# Substitutions in a minibinder against a Cyanovirin-N domain

The target is a Cyanovirin-N domain-containing protein from leotiomyceta.

Target sequence: MQPPNMSFRQSASNIRVDDGHILRASIKNDDGDWVDSEIDLNTFIGNNNGRFEWGGENYSHSAEDISFRMEGENEETPVLRARLRDVDGNPHDADINLDERVGNDNGNFVFGEH

Starting binder: SERRARRRARLQRALRQLQFARERLARNYARYQAAIAENQAGLAAVPPGSEEAQKFQYQLDIAQASLSSSLGNSIRRTPQINRRIAEVQRKLAE

Every structure and binding outcome here is predicted by computation, not measured.

## The target-facing side of helix 1

Would we regret ordering the binder with Q17R? No, predicted binding improves greatly. The binder's Q17 rests against the target's V110. Arginine keeps that contact and also reaches the target's D105, forming a salt bridge that probably explains the gain. Elsewhere, the binder's Q59 loses its hydrogen bond to the backbone of target V87. Q17R is carried forward, and each candidate is built on the best design so far.

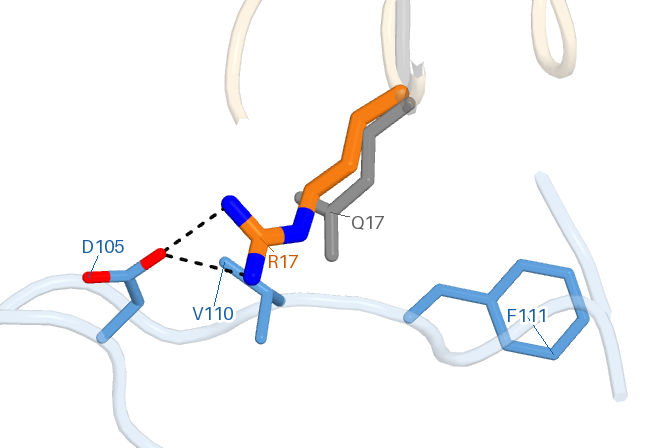
Q17R beside target D105, V110 and F111, with the old side chain in gray, the new one in orange and target residues in blue. In every panel, a dashed line is a polar contact in that particular model; the text counts only contacts that most of the models share.

Does R24W help or hurt? It hurts predicted binding badly. The binder's R24 hydrogen-bonds to the backbone of target T43, lies against target F44, G55 and F111, and forms a salt bridge with target E113. With tryptophan, no reliable complex emerges. A rigid, neutral ring presumably cannot replace a flexible chain with a charged tip. R24 stays.

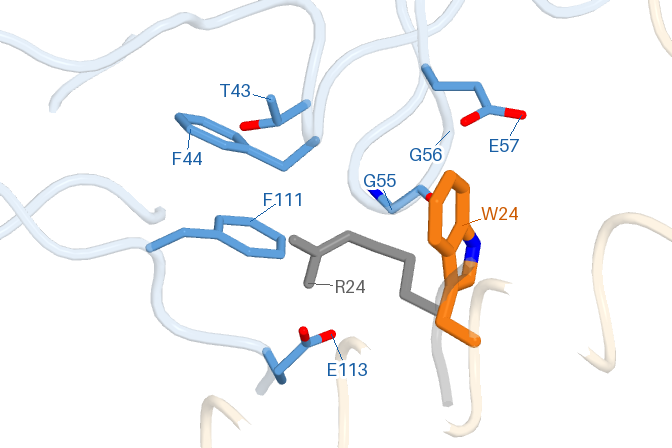
R24W laid onto the earlier design's pose, with target residues including T43, F44, G55, F111 and E113.

If we swap in R10S, does the binder hold on any differently? Not really; the predicted hold is about the same. The binder's R10 pairs with target D30 and touches target N106, whereas serine makes no lasting contact. This salt bridge appears dispensable, but removing it gains nothing, so R10 stays.

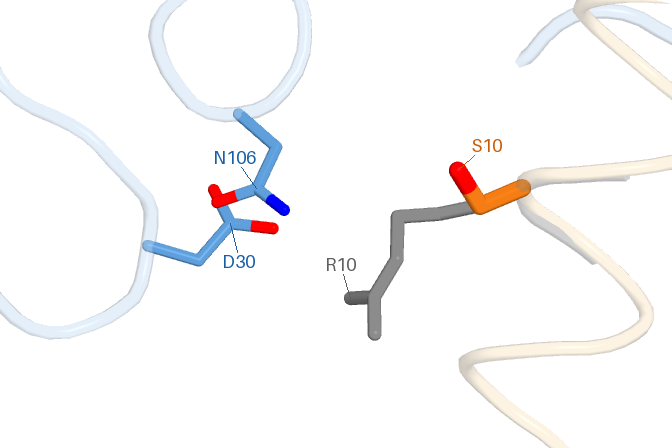
R10S beside target D30 and N106.

## In and around the target's E53–N58 stretch

Is N73R good or bad for binding? Very bad, by the prediction. On the binder's helix 2, N73 hydrogen-bonds to target E57 and N58, and the arginine candidate cannot be placed with confidence. Although a positive charge might seem to suit E57, arginine may be too long for this spot. The substitution is dropped.

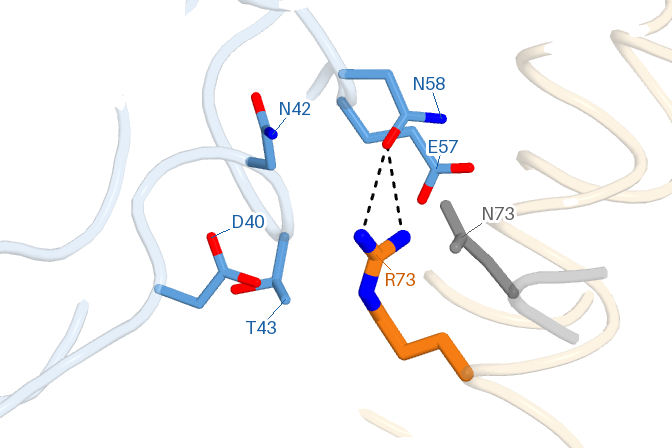
N73R among target D40, N42, T43, E57 and N58.

Is the binder worse after R31N than the best design so far? Yes, it is predicted to bind far worse. On helix 1, the binder's R31 forms a salt bridge with target E53. The short, neutral asparagine makes no stable contact, and the binder's N28 also loses touch with target G56. The missing charge pair is the likely cause, and R31 is retained.

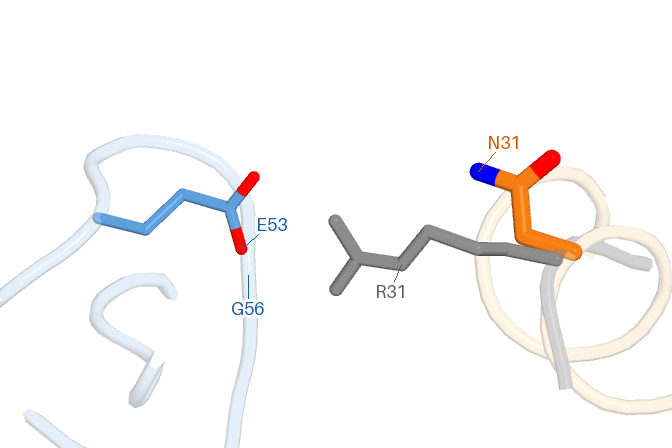
R31N near target E53 and G56.

Does a candidate combining R13M, F20Y and L25S bind more tightly? No, predicted binding is much weaker. Before these helix 1 substitutions, the binder's R13 pairs with target D105, its F20 leans on target E113, and its L25 grazes target E57. Afterward, the binder's placement is uncertain. Losing a charge or a helix-favoring leucine could matter, but the effects cannot be separated. None is kept.

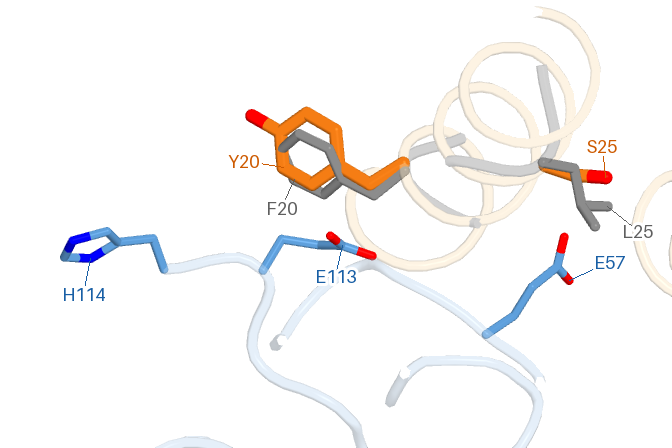
F20Y and L25S with target E57, E113 and H114.

Would we regret ordering R17P, N73E and R77K together? Probably; computed binding falls sharply, and no dependable pose remains. The binder's R17 normally contacts target D105 and V110, its N73 bonds to target E57 and N58, and its R77 rests on target T43. Proline can disrupt a helix, and glutamate would put a negative charge near target E57. Either could contribute, and the set is discarded.

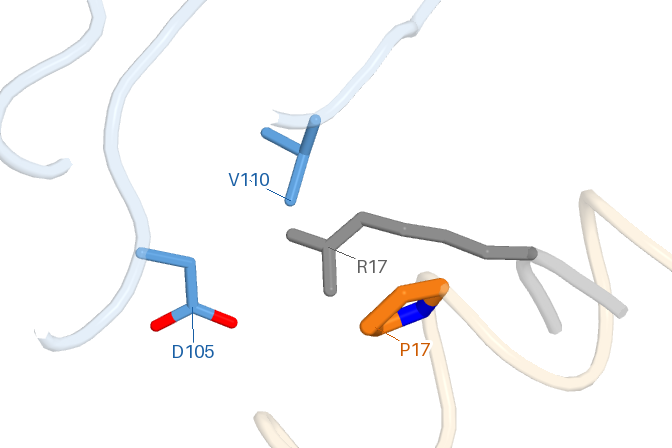
R17P beside target D105 and V110.

Does R27K help or hurt? It hurts considerably in the prediction. On helix 1, the binder's R27 only brushes target G55 and E113. Lysine has no steady partner, and the binder's N28 slips off target G56. These small changes do not readily explain so large a loss. R27 stays.

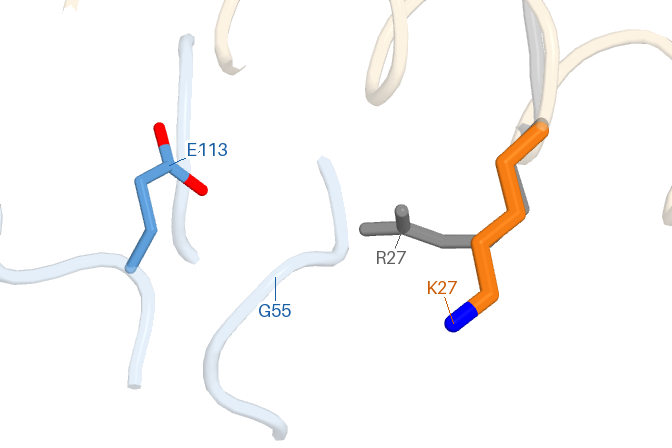
R27K near target G55 and E113.

## Toward the ends of helix 2

If we swap in Q59R, does the binder's hold change? Yes, it is predicted to hold on far better. In the best design so far, the binder's Q59 just skims target V87 and D88. Arginine settles against V87 and forms a salt bridge with D88. As at binder position 17, its long stem and positive tip seem to suit a valine with an aspartate nearby. Q59R is carried forward.

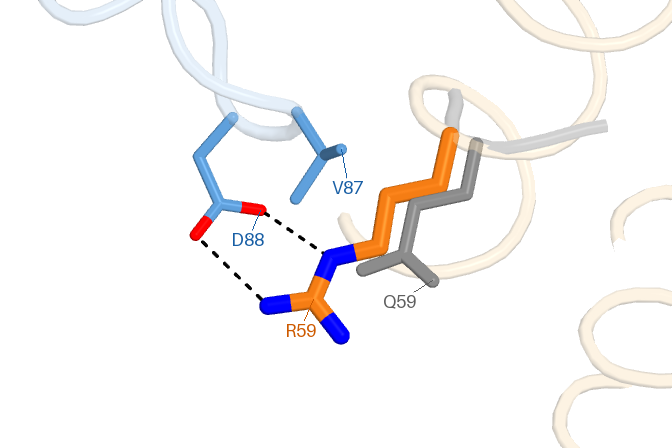
Q59R beside target V87 and D88.

Is R84Q good or bad for binding? Neither, as modelled. Binder position 84 makes no sustained target contact as arginine or as glutamine, so removing this charge apparently costs the interface little. The best design so far is unchanged.

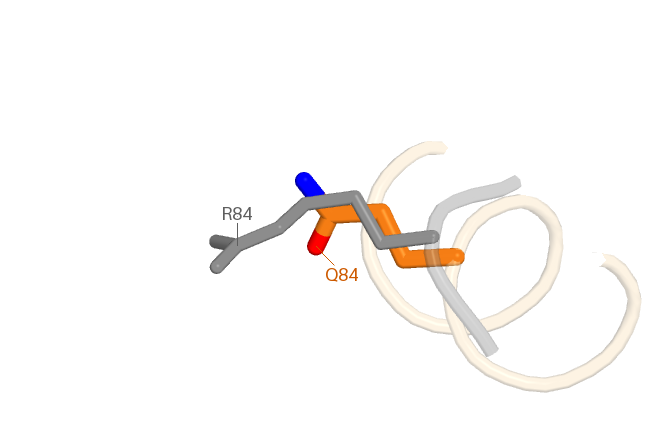
R84Q on the binder, with no target residue close enough to draw.

## Across both helices

Is the binder worse after R13Y, N28Y and R31P? Yes, it is expected to bind far worse, with no trustworthy pose. The binder's R13 touches target P4 and pairs with target D105, while its R31 pairs with target E53. Its N28 hydrogen-bonds to the backbone of target G55 and nestles against target G56 and E57. Lost charges, a bulky ring against that loop and a helical proline are all plausible causes. None is adopted.

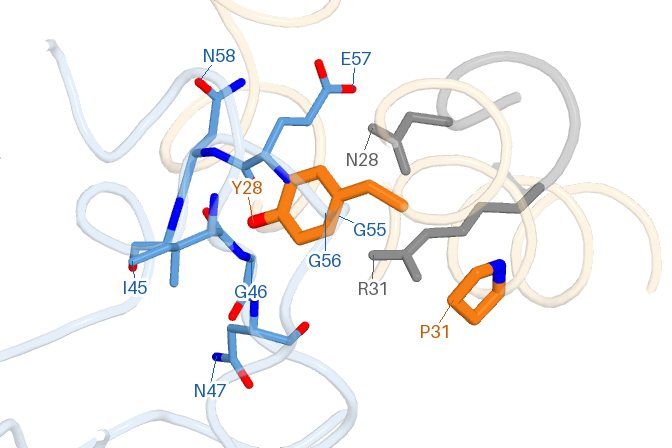
N28Y and R31P laid onto the earlier design's pose, with target residues including N47, G55, G56 and E57.

Does the candidate with R10E, R17E and F20Q bind more tightly? No, computed binding is far weaker, and the complex is poorly defined. Glutamates replace the binder arginines that pair with target D30 and D105, and the ring lying against target E113 disappears. Repulsion from these acidic surroundings is a reasonable inference, though no substitution is isolated. The set is dropped.

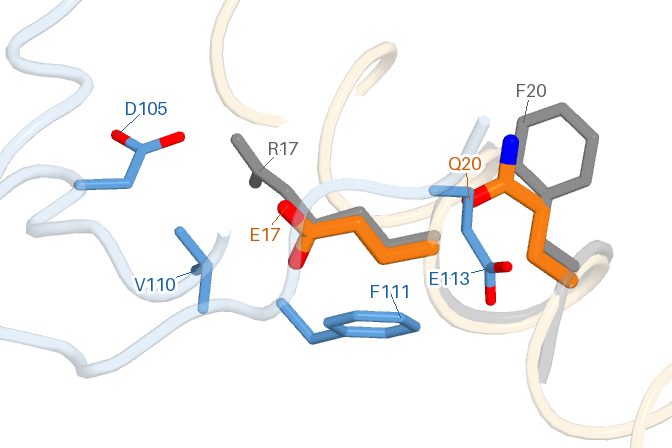
R17E and F20Q laid onto the earlier design's pose, beside target D105, V110, F111 and E113.

Would we regret ordering R10H, Y58K and S70N? Probably; predicted binding gets much worse. The binder's H10 trades the salt bridge for hydrogen bonds to target D30 and D105, still touching target N106. Its N70 keeps serine's hydrogen bond to target E57 and adds packing there. However, the binder's Y58 covers target V87, D88 and G89, whereas lysine scarcely reaches that loop. Binder R13 also leaves target P4, and binder N28 leaves target G56. Lost packing may outweigh the new contacts, but no single cause is established, and none of these is kept.

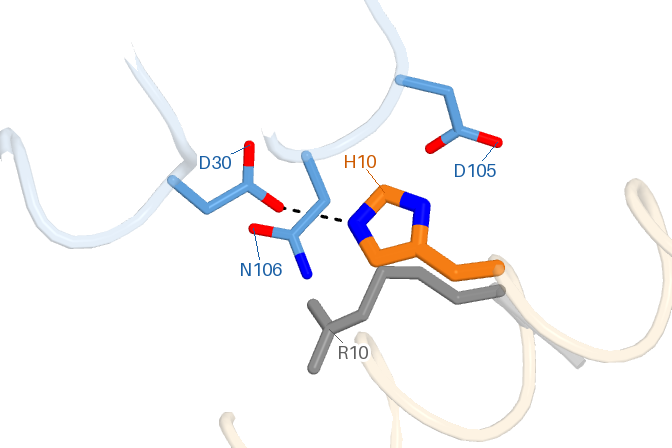
R10H with target D30, D105 and N106.

Do R31K, I36V and R84Q together help or hurt? They help predicted binding. The binder's K31 preserves the salt bridge to target E53 that asparagine loses. Binder positions 36 and 84 have no regular target contact before or after, and R84Q alone makes little difference. The contacts do not explain the gain. All three substitutions are carried forward.

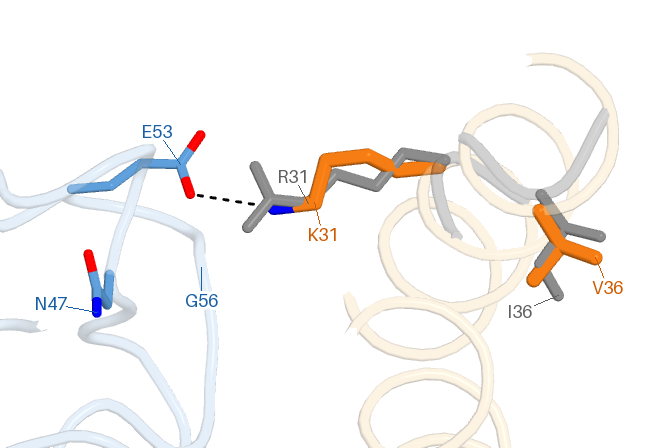
R31K and I36V with target N47, E53 and G56.

If we swap in R17Y, Y32N and N73K, does the binder hold on differently? Yes, its modelled hold is far poorer, with no settled pose. The binder loses the charge that pairs R17 with target D105, along with the Y32 ring that grazes target E57. A long lysine also replaces the asparagine bonded to target E57 and N58. That echoes N73R, although any of the three could be responsible. They are set aside.

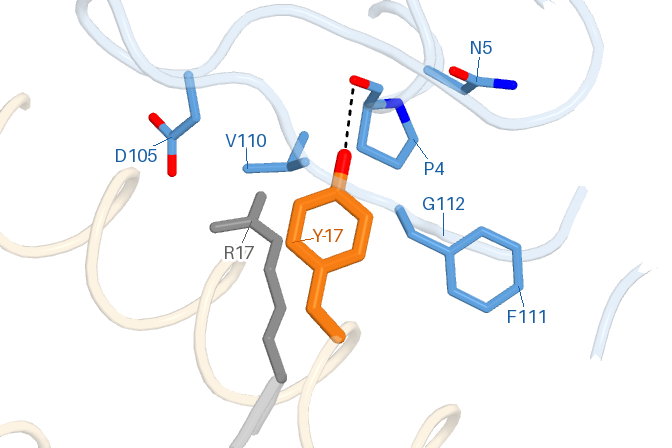
R17Y with target residues including P4, D105, V110 and F111.

Is the combination of R13N, R17P and Y32F good or bad? Very bad for predicted binding, and the docking is unreliable. Both binder arginines that pair with target D105 are gone, and proline enters helix 1. These seem likelier causes than removing a hydroxyl from binder Y32, which hardly meets target E57, but this candidate cannot distinguish them. It is not kept.

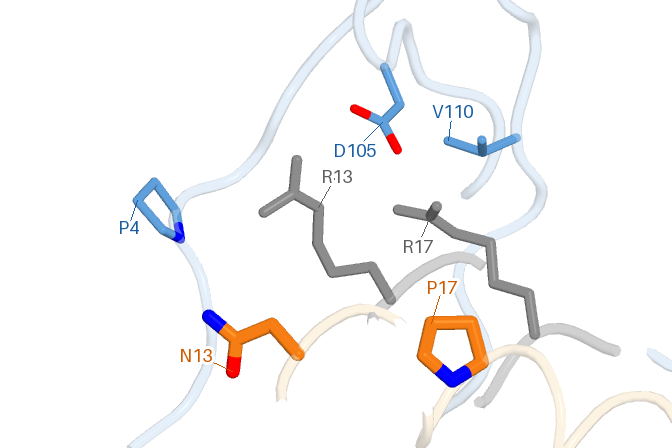
R17P and R13N near target P4, D105 and V110.

Is the binder worse after R24M, R59K and S70H? Yes, it is predicted to bind much worse. Of the network around binder R24, methionine retains only packing with target G55. The binder's K59 loses the salt bridge and merely skims target V87 and D88, while its H70 keeps the hydrogen bond to target E57 and adds packing.

The pose also shifts. Binder F20 meets target F111 and binder S69 bonds to target N58, but binder R10, R17 and N28 lose packing with target N106, D105 and G56, respectively. The lost salt bridges plausibly contribute, in unknown shares, and the set is dropped.

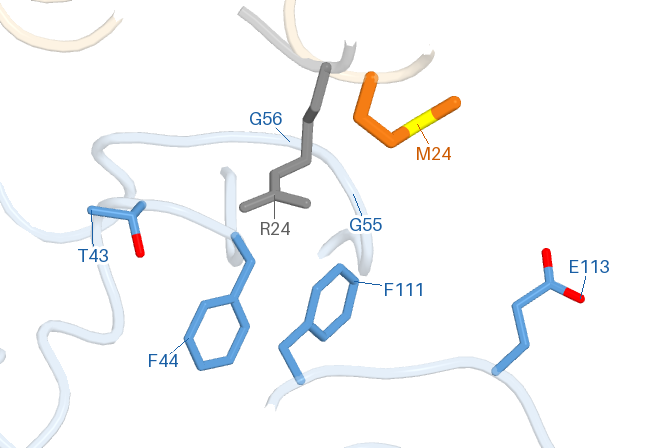
R24M among target T43, F44, G55, G56, F111 and E113.

Does the N73S candidate bind more tightly than the best design so far? No, predicted binding is essentially unchanged. Serine keeps the hydrogen bond to target N58 and gives up the one to target E57. Set beside N73R, this suggests that a compact polar side chain matters more here than bonding to E57. The binder keeps N73.

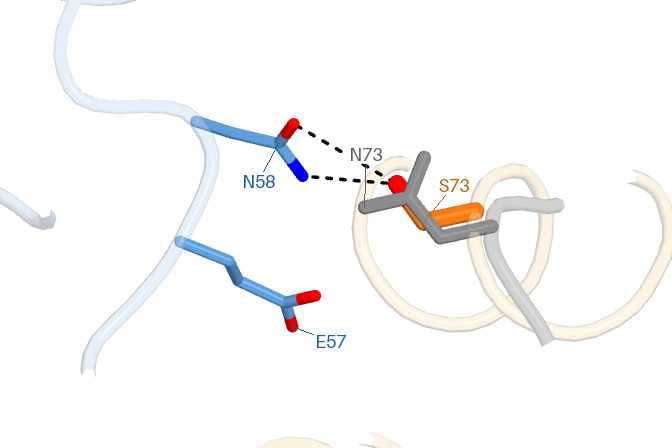
N73S beside target E57 and N58.

## The whole interface

The best design overall carries Q17R, R31K, I36V, Q59R and R84Q. Its interface is modelled with confidence, and it is predicted to bind far better than the start.

Final binder: SERRARRRARLQRALRRLQFARERLARNYAKYQAAVAENQAGLAAVPPGSEEAQKFQYRLDIAQASLSSSLGNSIRRTPQINRQIAEVQRKLAE

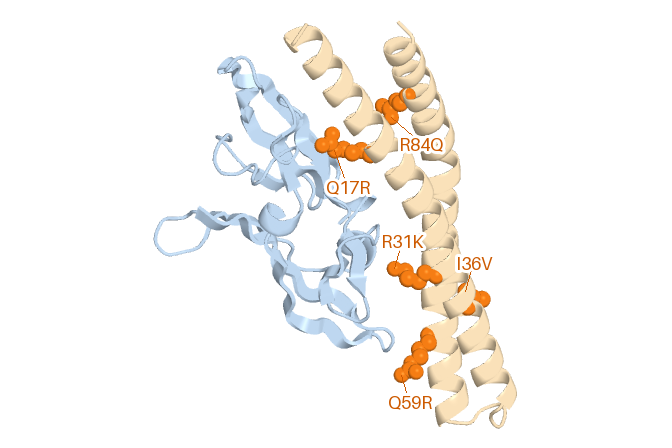
The final complex, with the target in pale blue, the binder in pale orange and side chains that differ from the start as orange spheres.

The predictions favor long, positive side chains placed to meet this target's acidic residues. The clearest cases are binder R17 against target D105 and V110, binder R59 against target D88 and V87, and binder R24 reaching target E113 and the T43 backbone. Either lysine or arginine at binder position 31 can pair with target E53. Arginine is preferred to lysine at binder position 27, for unclear reasons, while the charges at 10 and 84 appear optional.

Binder position 73 favors a small polar residue, asparagine or serine, facing target N58. The binder's charged R13, aromatic F20 and Y58, and polar N28 and S70 also line the interface, as does R77. They are sensible to retain, although they are only ever changed in combinations.

The predictions argue against tryptophan at binder position 24, asparagine at 31 and arginine at 73. Less directly, the combined candidates warn against proline within helix 1, acidic residues facing the target's carboxylates, and removing the charges that meet target D105.